Engineer: The target is a LuxR family transcriptional regulator from Chitinophagaceae: MQTTATNRIETSLSSLSPREVEILYWIAEGKGSKEIAATLHLSVHTVQKHTKNIYRKLDVHNKIEALNKTKWLIASLYRNRN

The starting antibody Fv, numbered sequentially along each chain, is: VH: DVQLQESGPSLVKPSQTLSLTCSVTGDSITSDSWSWIRKFPGNRLEYMGYVQEGGSAYYNPSLKSRISITRDTSKNQYYLDLNSVTTEDTATYYCANSSDGYWGQGTLVTVSA VL: DIVLTQSPATLSVTPGNSVSLSCRASQSIGKALHWYQQKSHESPRLLIKYQVFFQSGIPSRFSGSGSGTDFTLSINSVETEDFGMYFCQQVYNPHSTFGGGTKLEIK

Predicted complex (target, then binder):
């Protein structure tokens, strides 16, 4: 069934809030918590809390696992890539 | 939907303090970062600063000695105080939230003797 | 300060034609750029955050491209409601700045 990989991606996407998706995007762009906080006008503490929530929702333990699970989401965020 | 509305005087004399209020409805001001932006005659926009969800403020360095941004979470309002104004501070003042890009309607403040 | 230079200052277009609006940053800001539209007597309307997140209700004829220092807002087949001012904003650091704007007007 082609639904297993698609379901995992859709399940992961549906569990993240819009703010969590934004933070994940910047993590994939190589920004640390301090840089992300400055860009989003949030405290570093709030960004770190969101990052922990992202890892919990994705059932991963680190940045590399999180990015691997959501690689297609990150690639798909560019509107009008064509 | 989040709505923002600026209020305050439309005329302020030079050397006085310009004080504006932004009233927010549809969301709590503790859930986002809240900004003040002004638009000068001639369409130049200047970002003045913001207050974070935790209450800390950040100010444009060119205004740092004159600006204060504060909030009252019980009224769901945040405020701009700009000290020692001159005619160069004449502008339309906007409040805005950071996450969704909602702006108030803006209020024109004229600084004139 | 990170300076944003928008060009052209005014762009005259016949409805149905496509246009591109330029915003250039004085240093690399990655994709930390927003685009706004402001029509006469209205407040600015956020179109795109970070060159990638379109706000709800923004027509598909709008697109953003670029990274680093050179950014473009494109409008495919301009409609009469698209005329007005367009501003870019950098959010690379807490000291955010705006471009000088591009006026899109009917030819």
């Amino acid at each position: 069934m082609q639904t297993t990989a698609t379901n995992r991606i859709e399940t992961s996407l549906s569990s993240l809030s819009p703010r969590e998706v934004e933070i994940l995007y910047w993590i994939a762009e190589g920004k640390g918590s301090k840089e992300i906080a400055a860009t989003l006008h949030l405290s570093v503490h709030t960004v770190q809390k969101h990052t922990k929530n992202i890892y919990r929702k994705l059932d991963v333990h680190n940045k590399i696992e999180a990015l691997n699970k959501t690689k297609w989401l990150i690639a798909s965020l560019y509107r009008n890539r064509n | 939907d989040v709505q923002l509305q600026e209020s305050g005087p439309s005329l302020v004399k030079p050397s006085q303090t310009l004080s504006l209020t932004c009233s927010v409805t549809g969301d709590s001001i503790t859930s986002d970062s809240w900004s003040w932006i002004r638009k000068f005659p001639g369409n130049r926009l200047e970002y003045m600063g913001y207050v974070q969800e935790g209450g800390s403020a950040y100010y444009n360095p060119s205004l740092k000695s004159r600006i204060s941004i504060t909030r009252d979470t019980s009224k769901n309002q945040y405020y701009l105080d700009l000290n020692s104004v001159t005619t160069e501070d004449t502008a339309t003042y906007y409040c805005a939230n950071s996450s969704d890009g909602y702006w108030g309607q803006g209020t024109l403040v004229t600084v004139s003797a | 300060d990170i300076v944003l230079t928008q060009s052209p200052a005014t762009l005259s277009v016949t409805p149905g034609n496509s246009v591109s609006l330029s915003c250039r940053a004085s240093q690399s800001i990655g994709k930390a750029l927003h685009w706004y539209q402001q029509k006469s007597h209205e407040s600015p309307r956020l179109l795109i955050k970070y060159q990638v997140f379109f706000q709800s209700g923004i027509p598909s004829r709008f697109s953003g491209s670029g990274s680093g220092t050179d950014f473009t807002l494109s409008i495919n087949s301009v409609e009469t409601e698209d005329f007005g001012m367009y501003f870019c904003q950098q959010v690379y650091n807490p000291h955010s700045t705006f471009g000088g704007g591009t006026k899109l007007e009917i030819k």

Every structure and effect on binding here comes from computation, not experiment.

What does heavy Q52N, in CDR-H2, do?

Analyst: Computed binding goes up, making this the reference, the design to beat. Heavy Gln52 hydrogen-bonds to the target's Leu42 backbone and rests against Ser43, whereas the shorter asparagine only grazes that loop. The benefit may come from a shifted pose, which brings light Lys31 and Ala32 onto target Tyr25 and Trp26.

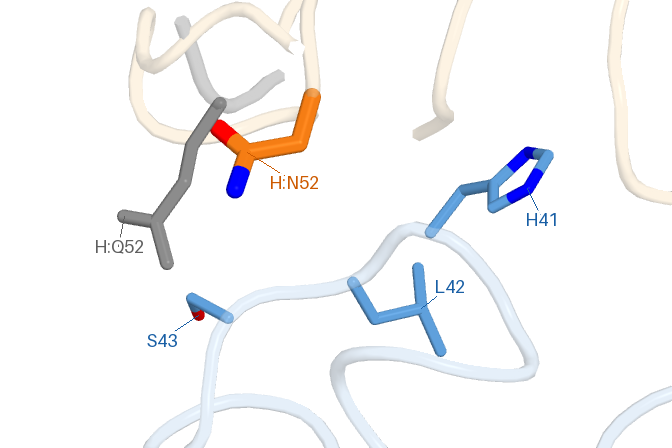
Heavy Q52N beside target His41, Leu42 and Ser43, with the old side chain gray, the new orange and target residues blue. Throughout, dashed lines are the polar contacts of just the one model drawn; the description keeps to bonds found in a majority of the models.

Engineer: And light Y92L, in CDR-L3?

Analyst: The prediction is about level, so the reference stays. Tyrosine's contact with target Trp26 gives way to a hydrogen bond from leucine's backbone to target Thr39. The pose moves, and gains and losses apparently cancel.

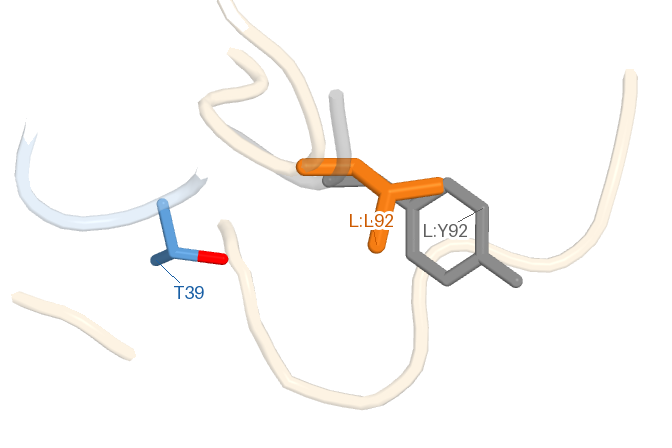
Light Y92L near target Thr39, with the old binder overlaid on the new pose.

Engineer: What about heavy E53P, in CDR-H2?

Analyst: It underperforms in silico. The glutamate hydrogen-bonds to target Ser43 and Thr46 and lies against Leu42. Proline's side chain cannot make those bonds, a likely cause, though the variant cannot be placed reliably.

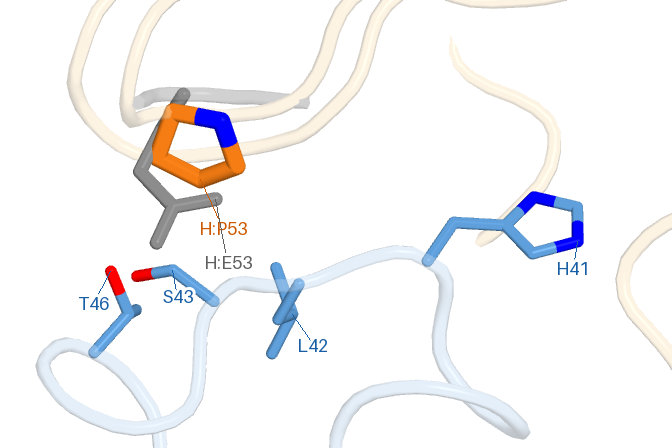
Heavy E53P with target His41, Leu42, Ser43 and Thr46.

Engineer: Suppose light A32P, in CDR-L1, comes with light Y92N.

Analyst: Computed binding hardly changes, and neither is kept. Proline preserves alanine's contact with target Trp26, while asparagine gives up tyrosine's. As the pose shifts, light Val52 and Phe53 reach target Tyr25, perhaps compensating.

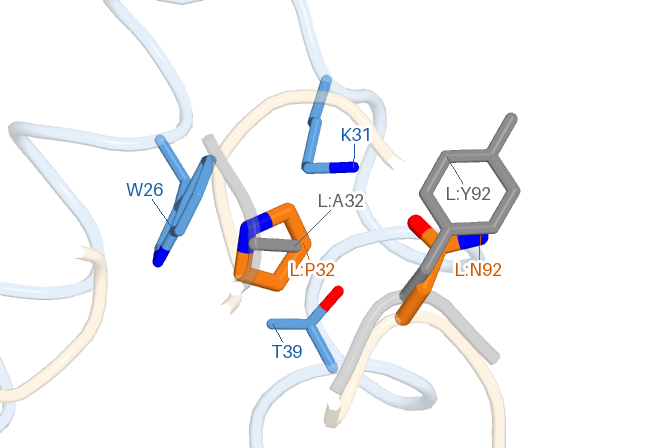
Light A32P and Y92N near target Trp26, Lys31 and Thr39, with the old binder overlaid on the new pose.

Engineer: How does heavy D32G, in CDR-H1, fare with heavy E53D?

Analyst: The pair is computed to be favorable and becomes the reference. Aspartate keeps glutamate's hydrogen bonds to target Ser43 and Thr46 with a shorter side chain. Glycine drops a marginal contact with target Arg19, which now forms a salt bridge with heavy Asp100. Neither substitution can be credited alone.

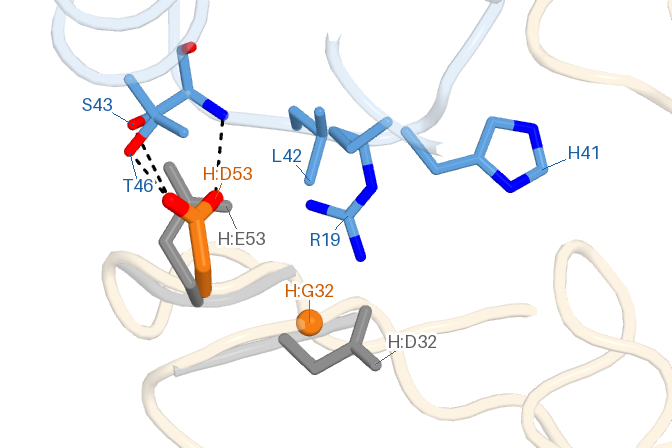
Heavy E53D and D32G with target Arg19, Leu42, Ser43 and Thr46.

Engineer: This round has heavy Y50K in CDR-H2 and light F54A in CDR-L2.

Analyst: The calculation disfavors them. Lysine keeps tyrosine's contact with target His41 and adds a hydrogen bond, but the pose moves and heavy Ser33 and Tyr47 lose their bonds to that histidine, plausibly a poor trade. Light position 54 has no stable target contact either way.

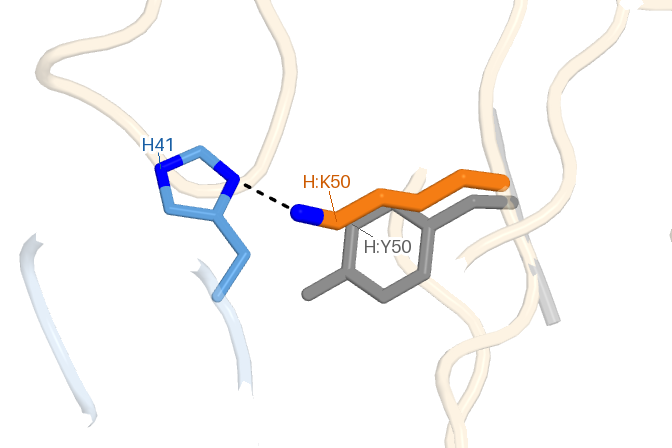
Heavy Y50K at target His41, with the old binder overlaid on the new pose.

Engineer: And heavy Y50Q alone?

Analyst: It is computed to be roughly neutral, so tyrosine stays. Glutamine also touches and hydrogen-bonds to target His41, and heavy Tyr58 moves in. That seems to offset heavy Tyr47 leaving the histidine and heavy Asp100 losing its salt bridge.

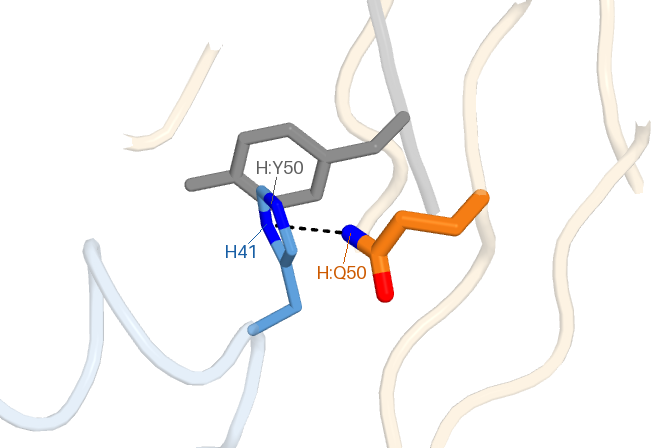
Heavy Y50Q at target His41.

Engineer: What happens with heavy D53Q plus light A32L?

Analyst: Computed binding goes down sharply, and no trustworthy pose emerges. Glutamine removes the carboxylate that bonds to target Ser43 and Thr46, while leucine adds bulk where alanine meets target Trp26. Either could be responsible.

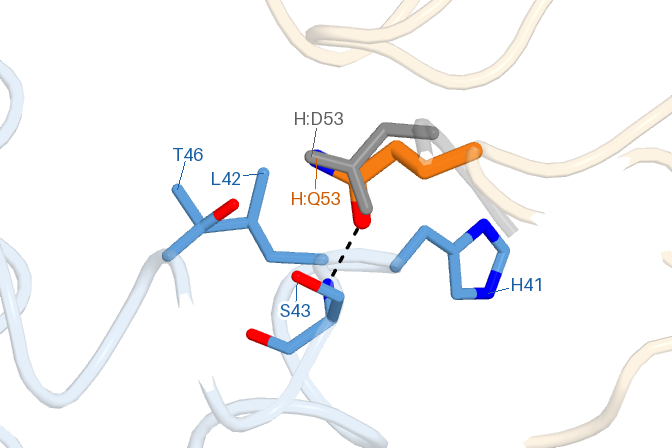
Heavy D53Q with target His41, Leu42, Ser43 and Thr46.

Engineer: How about heavy D53E with heavy D100I, in CDR-H3?

Analyst: That is expected to be a weaker binder. Glutamate reproduces aspartate's contacts, but isoleucine cannot keep the salt bridge to target Arg19. That loss is the likelier cause, although the shifted light chain also gives up contacts with target Trp26 and Glu22.

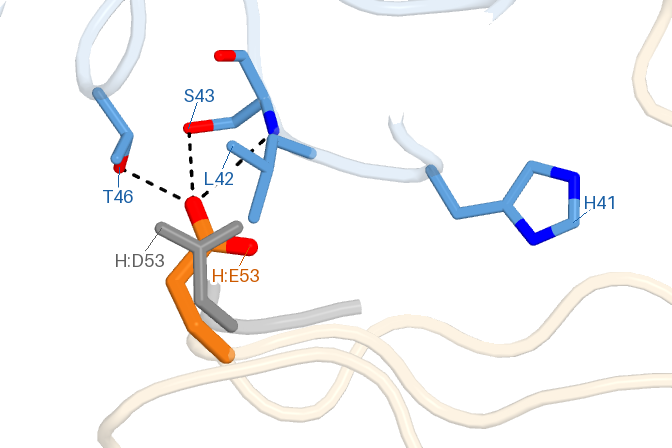
Heavy D53E with target His41, Leu42, Ser43 and Thr46.

Engineer: And heavy N52K?

Analyst: It underperforms badly in silico. Asparagine now sits against target Leu42, where a long, charged lysine may not fit. Without a dependable pose, that remains a guess.

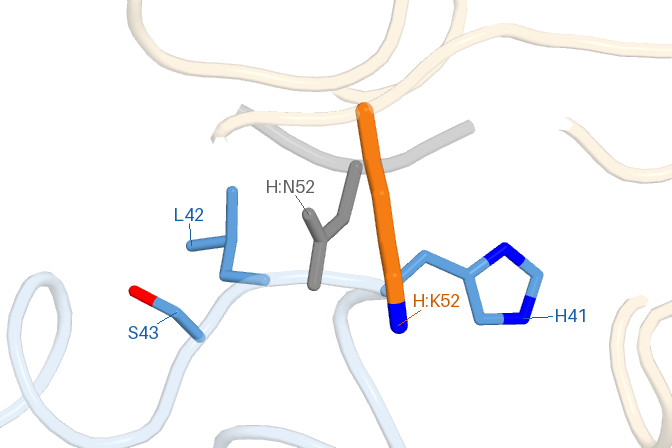
Heavy N52K beside target His41, Leu42 and Ser43.

Engineer: Take light K31R in CDR-L1 with light P94Y in CDR-L3.

Analyst: They are computed to be unfavorable. Arginine lies against target Tyr25 and Tyr78, where lysine only brushes Tyr25. However, tyrosine loses most of proline's contact with target Ala38, and light Tyr50 loses its hydrogen bond to target Glu22. Those losses may outweigh the gain.

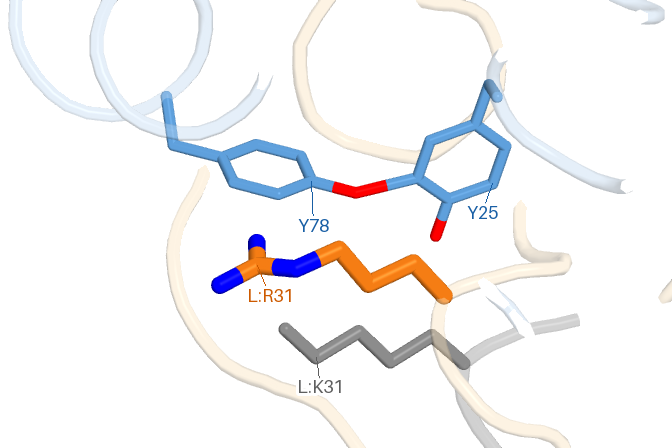
Light K31R with target Tyr25 and Tyr78.

Engineer: What of heavy S33D in CDR-H1 with light V52I in CDR-L2?

Analyst: The calculation finds little difference, and the reference holds. Aspartate gives up serine's bond to the target's His41 backbone and pairs with Arg19, but heavy Asp100 loses that partner, so the salt bridge merely moves. Isoleucine exchanges valine's contact with target Tyr78 for Leu77.

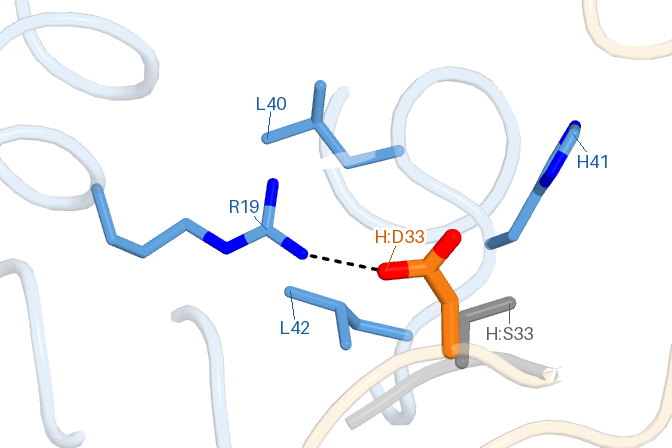
Heavy S33D near target Arg19 and His41, with the old binder overlaid on the new pose.

Engineer: This round pairs light V91F and P94T, both in CDR-L3.

Analyst: The pair outperforms the reference in silico and replaces it. Valine only skims target Thr39, whereas phenylalanine bonds to it through its backbone and rests against target His41. Threonine retains proline's contact with target Ala38. The aromatic ring plausibly helps, but it is not tested alone, and the pose shifts.

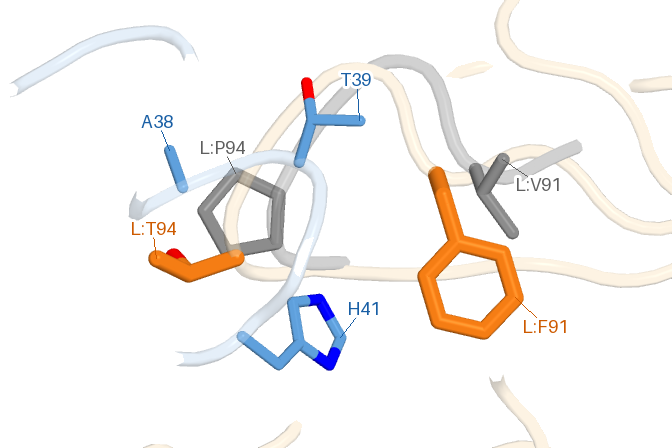
Light V91F and P94T with target Ala38, Thr39 and His41.

Engineer: And heavy A57I, in CDR-H2, with light Y92A?

Analyst: Computed binding goes up, and both carry forward. Heavy position 57 has no lasting target contact before or after. Alanine loses the tyrosine's backbone bond to target Thr39, but light Tyr50 gains a hydrogen bond there and light Phe91 settles against it. Less bulk may let these neighbors close in, though the contacts cannot apportion the credit.

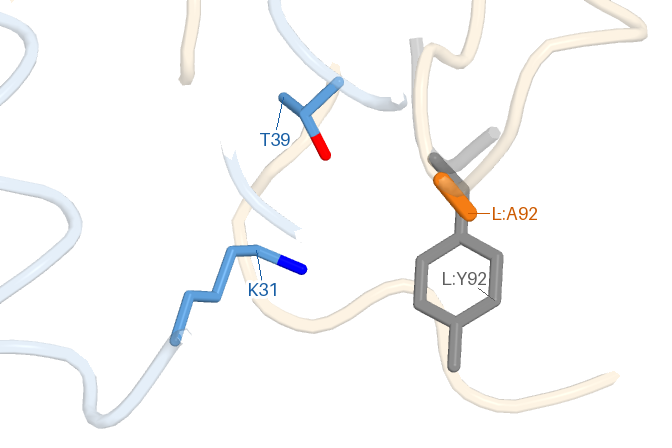
Light Y92A near target Lys31 and Thr39.

Engineer: What do light A32Y and light F53G, in CDR-L1 and CDR-L2, do?

Analyst: They are strongly disfavored by the calculation. Tyrosine keeps alanine's contact with target Trp26 and reaches Thr39, but glycine abandons the surface phenylalanine covers: target Val21, Glu22, Tyr25 and Leu77. Uncovering that largely hydrophobic patch is probably costly. The tyrosine may also contribute to a shift that breaks hydrogen bonds to target Thr39 and His41.

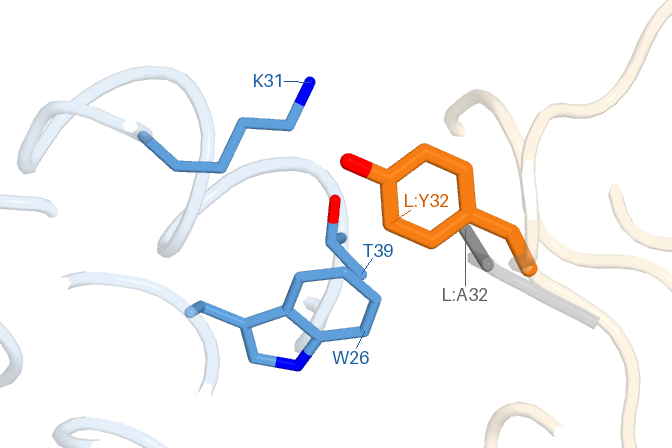
Light A32Y with target Trp26, Lys31 and Thr39.

Engineer: How about heavy G32W with light F91R?

Analyst: A weaker binder is expected. Tryptophan only grazes target Arg19, as glycine does Leu42. Arginine adds hydrogen bonds to target Thr39 and His41 but loses phenylalanine's packing against Thr39. The cost of burying a charge may exceed what those bonds return, though the tryptophan could also matter.

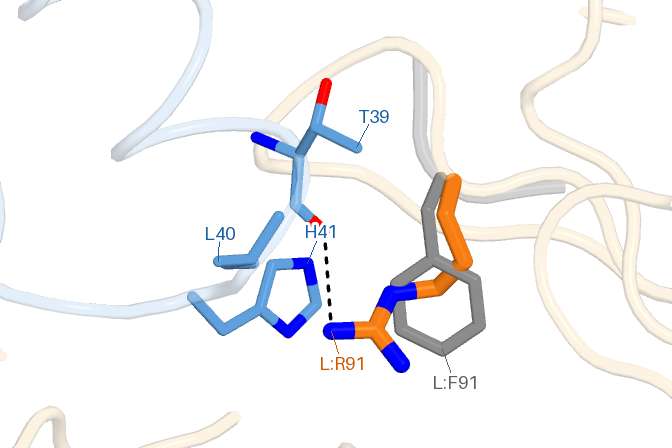
Light F91R with target Thr39, Leu40 and His41.

Engineer: And light A32S with light A92Y?

Analyst: Computed binding goes down. Polar serine loosens alanine's contact with target Trp26. Tyrosine regains its backbone bond to target Thr39, while light Phe91 stops packing there. Nonpolar contact may be worth more here than the added bond.

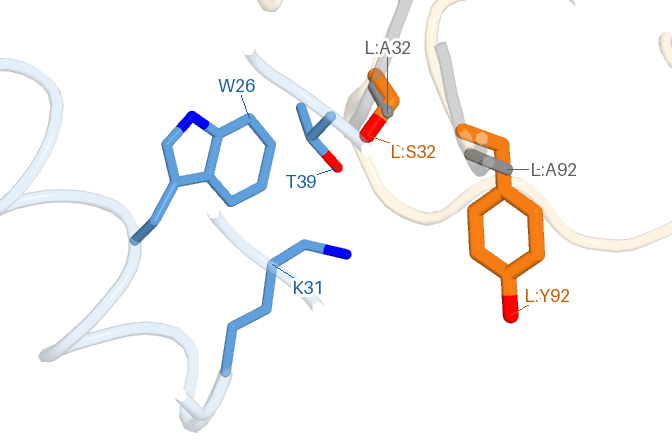
Light A32S and A92Y with target Trp26, Lys31 and Thr39.

Engineer: What does heavy Y50L do?

Analyst: It is computed to be unfavorable. Leucine fails to keep tyrosine's contact with target His41, and heavy Tyr47 also lets go as the pose moves. Unlike glutamine, leucine offers the histidine no hydrogen bond in return, which may explain the difference.

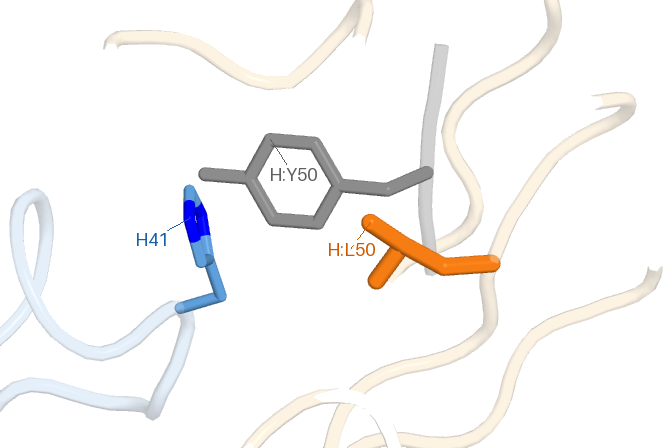
Heavy Y50L at target His41.

Engineer: Which design comes out best?

Analyst: The one carrying heavy D32G, Q52N, E53D and A57I with light V91F, Y92A and P94T. It is expected to be a much stronger binder than the start, with a confidently predicted interface: VH: DVQLQESGPSLVKPSQTLSLTCSVTGDSITSGSWSWIRKFPGNRLEYMGYVNDGGSIYYNPSLKSRISITRDTSKNQYYLDLNSVTTEDTATYYCANSSDGYWGQGTLVTVSA VL: DIVLTQSPATLSVTPGNSVSLSCRASQSIGKALHWYQQKSHESPRLLIKYQVFFQSGIPSRFSGSGSGTDFTLSINSVETEDFGMYFCQQFANTHSTFGGGTKLEIK

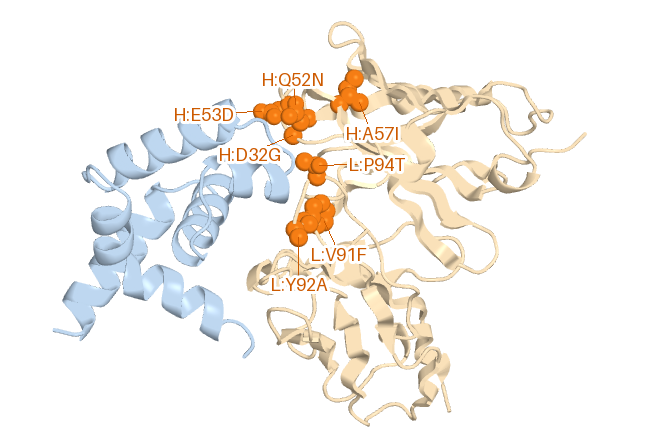
The final complex, with the target pale blue, the binder pale orange and side chains that differ from the start as orange spheres.

Engineer: So what does this target want from a binder?

Analyst: The predictions favor an acid at heavy 53 for target Ser43 and Thr46, a compact asparagine at heavy 52 beside target Leu42, and an acid such as heavy Asp100 for target Arg19. Around target His41 they favor aromatic rings at heavy 47, heavy 50 and light 91, with glutamine tolerated at heavy 50. On the target's helices, light Phe53 covers the patch around Tyr25, while light Tyr50 and a small nonpolar residue at light 32 meet Trp26.

They disfavor proline at heavy 53, lysine at heavy 52 and leucine at heavy 50. Paired substitutions also suggest avoiding bulk at light 32, glycine at light 53, and lysine or arginine against target His41, even when these make new hydrogen bonds.